Side-chain substitutions in a nanobody against a Pseudomonas protein

The target was a reverse transcriptase domain-containing protein from Pseudomonas.

Target sequence: MTSFYLRGVQTIPCMSIFAEEFLPKISCFNSLTRDLRKASIEVKHLVFLDNKIFIDPSSVRQLQREFGQELRGIRYSTEGRVTRNTVTIREVDVVWLTQVKEQDQ

Starting nanobody, numbered sequentially along the chain: QWQLVESGGGLVQAGGSLRLSCTASGFTFSDYVMGWYRQTAGNEREWVAWILVGGYAQYADSVKGRFTISRDNAKNTVYLQMNSLKPEDTAVYYCAALDLFSFSGIPRLYWGQGTPVTVSS

All structures and binding effects described here were computed predictions rather than measurements.

The first trial made Tyr32→Phe/Phe103→Tyr in the binder. Tyr32, in the CDR1 loop, grazed target Gln64, and Phe103, in CDR3, grazed target Thr98. For this variant, predicted binding improved, and it became the running best. Phe32 remained peripheral, while Tyr103 lay against target Pro57 and Val60. That helix contact may have helped, though neither substitution was tested alone.

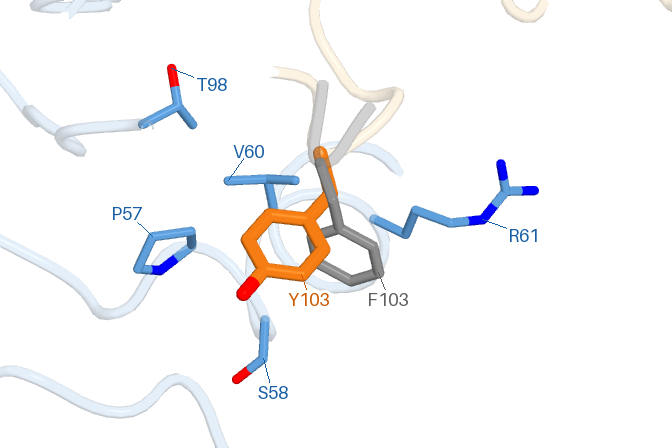
Phe103→Tyr near target Pro57, Val60 and Thr98, with the old side chain gray, the new one orange and target residues blue. Throughout, dashed lines are the polar contacts of just the one model drawn; the text goes by what most predictions agree on, which may be fewer bonds.

Next came Leu100→Ile/Phe101→Ser in CDR3. Leu100 had touched target Ile74 and Trp96, and Phe101 target Val60, Gln64, Leu71, Val87 and Trp96. The pair yielded a tighter predicted binder and was carried forward. Ile100 added target Val60 and Gln64, Ser101 hydrogen-bonded to target Arg61, and binder Asp31 formed salt bridges with target Arg61 and Arg65. These gains perhaps outweighed the lost aromatic packing.

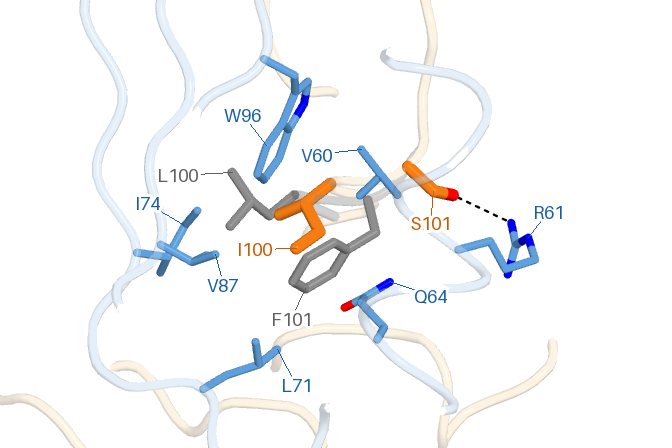
Leu100→Ile/Phe101→Ser among target Val60, Arg61, Ile74 and Trp96.

Ile100→Phe/Tyr103→Phe changed that isoleucine and a tyrosine that now touched target Pro57 and hydrogen-bonded to the target's Ser58 backbone. The takeaway was that predicted binding deteriorated sharply. No reliable pose emerged to show whether the added bulk or the missing hydroxyl mattered.

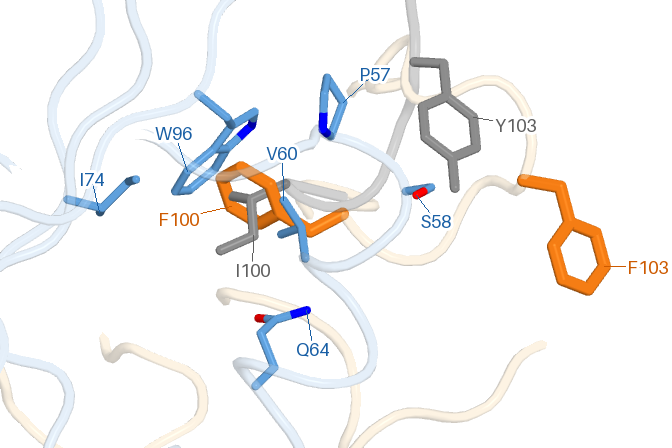
Ile100→Phe/Tyr103→Phe laid onto the earlier pose, near target Ser58, Ile74 and Trp96.

Ile106→His replaced a CDR3 residue that skimmed target Thr78, Thr83, Val100 and Asp104. Relative to the running best, it seemed to disfavor complex formation in the model. His106 reached target Tyr76, but its polar ring may have suited this spot less well.

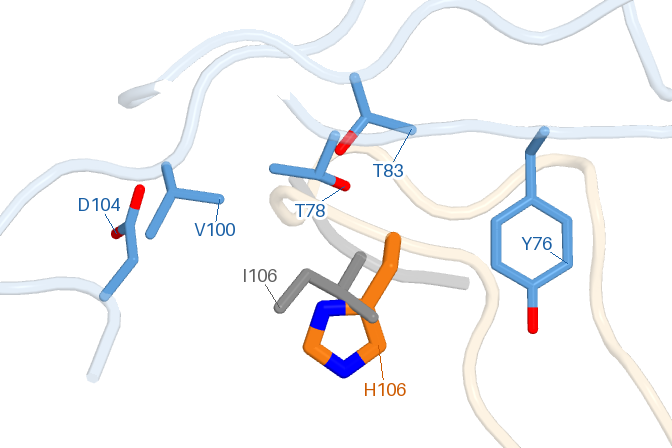
Ile106→His beside target Tyr76, Thr83 and Val100.

Ile100→Phe was then tried alone, where isoleucine contacted target Val60, Gln64, Ile74 and Trp96. Following this substitution, the modelled complex was far less stable, with no dependable pose. The ring was apparently hard to accommodate in the loop as it then stood.

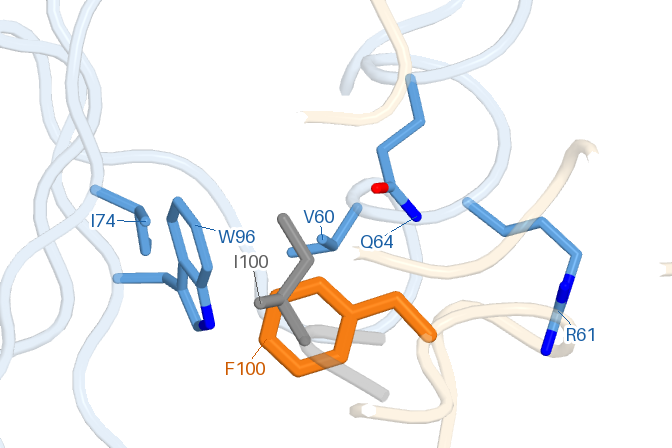
Ile100→Phe overlaid on the earlier pose, with target Val60, Gln64, Ile74 and Trp96.

Tyr103→Ser/Pro107→Gln altered the tyrosine beside target Pro57 and Ser58 and a CDR3 proline resting on target Tyr76. For this variant, predicted binding deteriorated greatly. Its placement was uncertain, though exchanging both rings for polar side chains plausibly cost packing and loop rigidity.

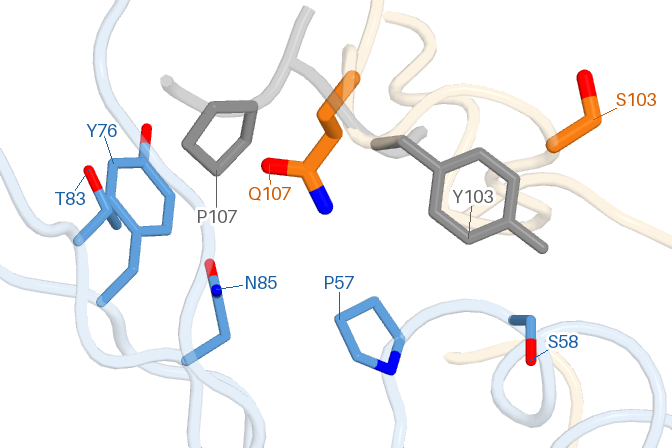
Tyr103→Ser/Pro107→Gln laid onto the earlier pose, near target Pro57, Ser58 and Tyr76.

Ile100→Leu restored the starting residue where isoleucine met target Val60, Gln64, Ile74 and Trp96. It yielded a binder predicted to be about equivalent to the running best, so isoleucine stayed. Leu100 kept target Gln64 and Ile74, suggesting that similar size and hydrophobicity sufficed here.

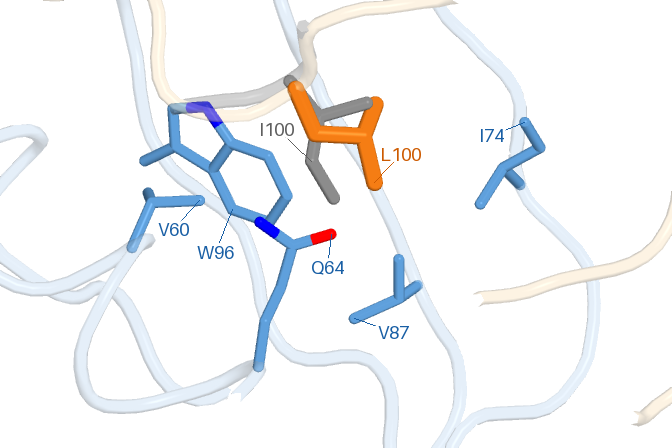
Ile100→Leu among target Val60, Gln64, Ile74 and Trp96.

Gln58→Gly/Pro107→Ala followed. Gln58, in CDR2, had touched target Gly73 and hydrogen-bonded to the target's Ile74 backbone, while Pro107 met target Tyr76. The upshot was much weaker predicted binding, without a trustworthy pose. Glycine cannot supply that side-chain hydrogen bond, and alanine restrains a loop less than proline, so either could have contributed.

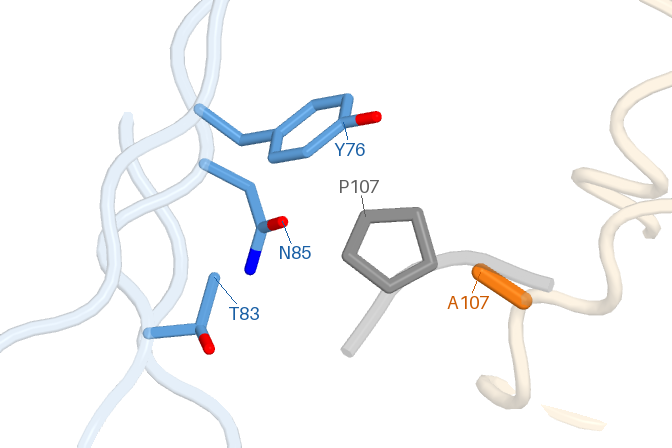
Pro107→Ala overlaid on the earlier pose, beside target Tyr76, Thr83 and Asn85.

Ile106→Leu revisited the light contacts with target Thr78, Thr83, Val100 and Asp104. Relative to the running best, it was predicted to disfavor complex formation. Leu106 settled against target Val100, so the contacts did not explain the decline. Like histidine, leucine lacks isoleucine's beta branch, which might have shaped the loop.

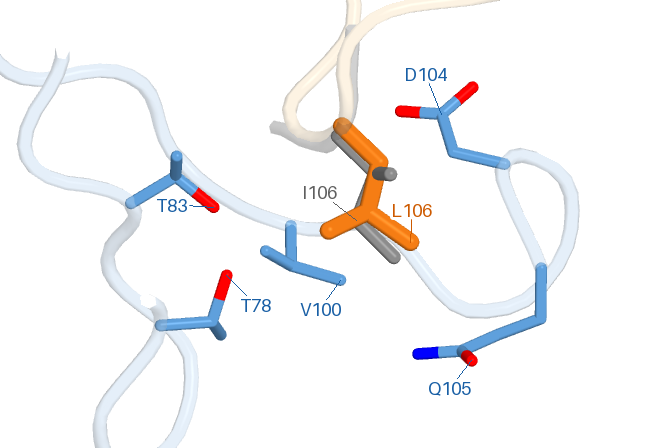
Ile106→Leu near target Thr78, Thr83, Val100 and Asp104.

Ser101→Phe/Tyr103→Asp replaced the serine contacting target Val60 and Arg61 and the tyrosine contacting target Pro57 and Ser58. Following these substitutions, the computed complex was more stable, and the variant became the running best. Phe101 spread across target Val60, Leu63, Gln64, Gly68 and Leu71, while Asp103 kept target Pro57. Binder Ser102 and Ser104 gained hydrogen bonds to target Trp96 and Lys101, respectively, although binder Asp31 lost its salt bridges. Renewed hydrophobic burial and a negative charge near the target's arginine-bearing helix may both have helped.

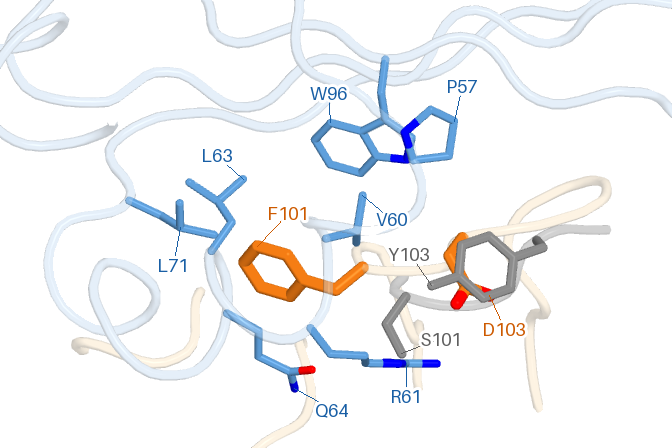
Ser101→Phe/Tyr103→Asp with target Pro57, Val60, Arg61 and Leu71.

Ile100→Gln/Ser102→Ile changed the isoleucine now touching target Ile74 and Val87 and the serine whose backbone bonded to target Trp96. For this variant, expected binding fell steeply, and no clear pose was found. A polar amide among hydrophobic strand residues was a plausible cause, but its effect was not isolated.

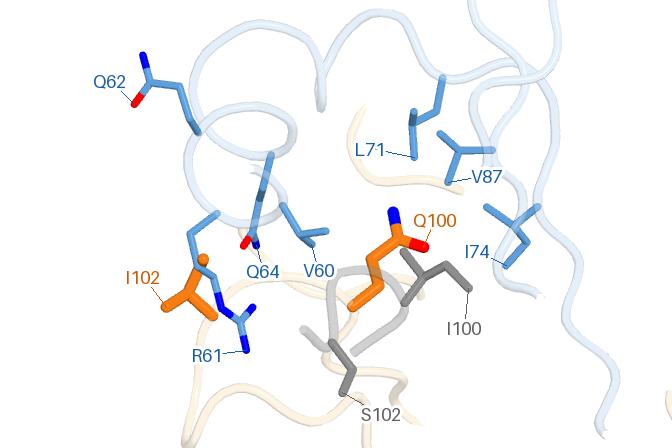
Ile100→Gln/Ser102→Ile laid onto the earlier pose, near target Arg61, Ile74 and Val87.

Pro107→Asn changed only the proline lying against target Tyr76. It yielded a far looser predicted binder. The pose shifted: Asn107 hydrogen-bonded to target Asn85 and Thr98, while binder Leu52 and Val53 lost contacts with target Arg72, Gly73 and Gly68. The new polar bonds apparently could not replace proline's packing and rigidity.

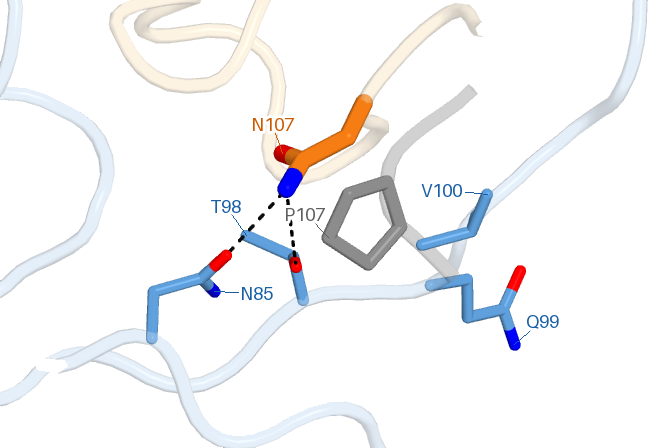
Pro107→Asn near target Asn85 and Thr98, with the old binder laid onto the new pose.

Asp99→Ser/Ile106→Trp came next. Asp99, in CDR3, had formed a salt bridge with target Arg61, and Ile106 now rested against target Tyr76, Val100 and Asp104. The takeaway was a large loss of predicted binding. The variant could not be placed reliably, leaving lost charge pairing and added bulk as possible causes.

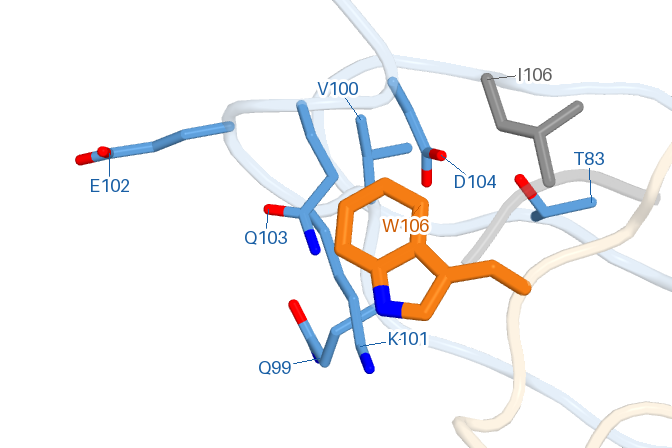
Ile106→Trp overlaid on the earlier pose, near target Thr83, Val100 and Asp104.

Ile106→Asn/Leu109→Tyr altered the same isoleucine and a CDR3 leucine that only brushed target Tyr76. Relative to the running best, the pair seemed to strongly disfavor the modelled complex. No convincing pose resulted, so any loss of hydrophobic packing at position 106 remained conjecture.

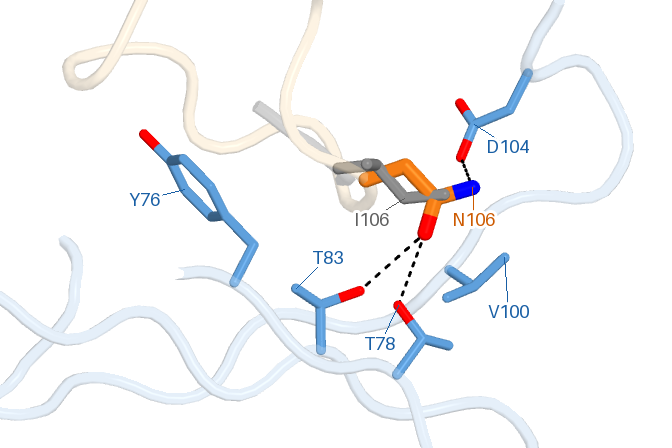
Ile106→Asn beside target Tyr76, Val100 and Asp104.

Asp31→Thr/Ser102→Thr replaced a CDR1 aspartate grazing target Gln64 and the serine backbone-bonded to target Trp96. Afterwards, the predicted complex was much less stable. In a shifted pose, Thr31 still grazed target Gln64, Thr102 lacked the serine's bond, and binder Asp99 lost target Arg61, although binder Asp103 gained it. The rearrangement seemingly cost more than it returned.

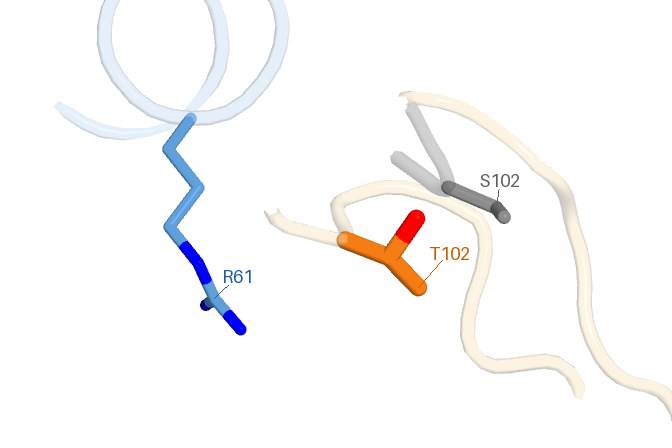
Ser102→Thr beside target Arg61.

Ile100→Val shortened the side chain touching target Ile74 and Val87. For this variant, computed binding deteriorated markedly. Val100 retained only target Ile74, and binder Trp50 lost its own contact with that residue. Valine was probably too small to fill the site.

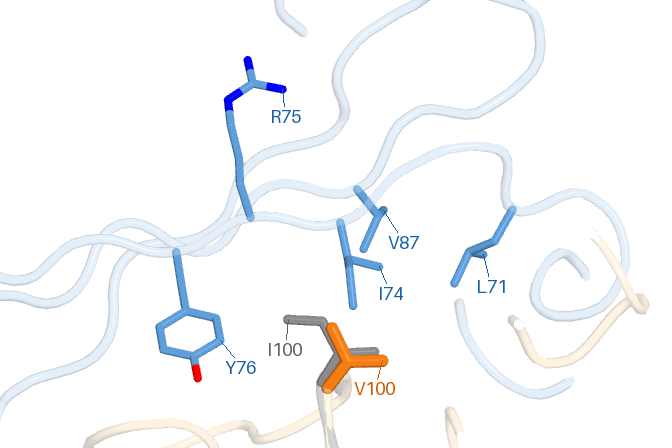
Ile100→Val among target Leu71, Ile74 and Val87.

Ile100→Phe enlarged that same side chain against target Ile74 and Val87, this time alongside binder Phe101 and Asp103. It yielded a tighter predicted binder and was kept. Phe100 lay across target Ile74, Arg75, Tyr76, Asn85, Thr86 and Trp96, and binder Asp31 regained a salt bridge with target Arg61. The same substitution had fared badly alongside Ser101 and Tyr103, suggesting that one or both neighbors determined whether the ring could cover these strands.

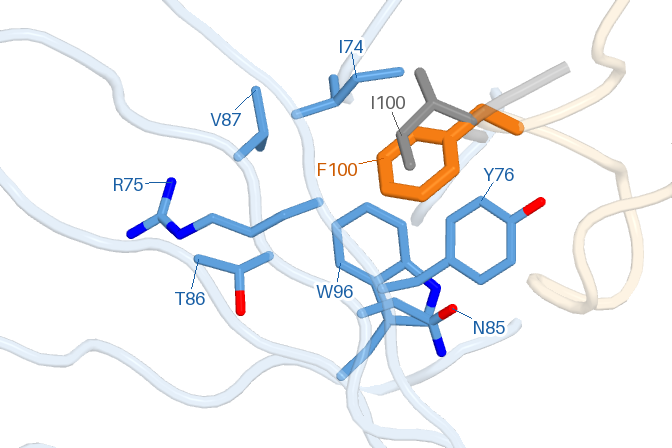
Ile100→Phe with target Ile74, Tyr76, Asn85 and Trp96.

That variant was the best overall and was predicted to bind far better than the start, from which it differed by Tyr32→Phe/Leu100→Phe/Phe103→Asp.

Final sequence: QWQLVESGGGLVQAGGSLRLSCTASGFTFSDFVMGWYRQTAGNEREWVAWILVGGYAQYADSVKGRFTISRDNAKNTVYLQMNSLKPEDTAVYYCAALDFFSDSGIPRLYWGQGTPVTVSS

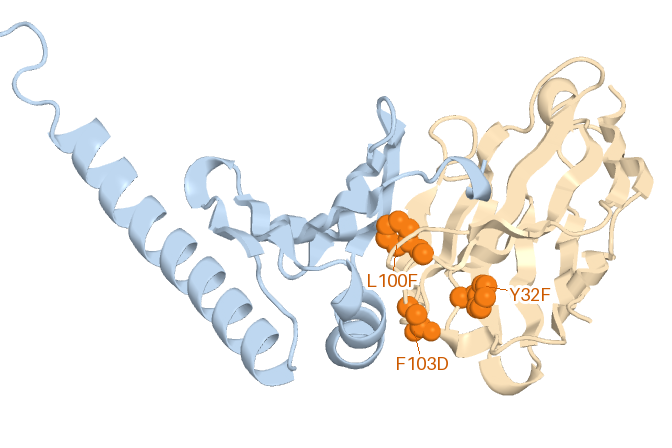
The final complex, with the target pale blue, the binder pale orange and side chains differing from the start as orange spheres.

Overall, the predictions favored a binder with an aromatic CDR3 center, Phe100 covering the target's strands and Phe101 spanning helix and strands. Around it, they favored acidic side chains at binder positions 31, 99 and 103, facing target Arg61 and, for Asp31, Arg65. Binder Val33, Trp50 and Leu52 supplied hydrophobic cover for target Ile74, whose backbone hydrogen-bonded to binder Gln58. Isoleucine was preferred at binder position 106, and proline at 107 against target Tyr76. The predictions argued against replacing either of those, against shrinking position 100 and, less certainly, against making it polar or enlarging Ser102. They favored Phe100 only in the loop that also carried Phe101 and Asp103.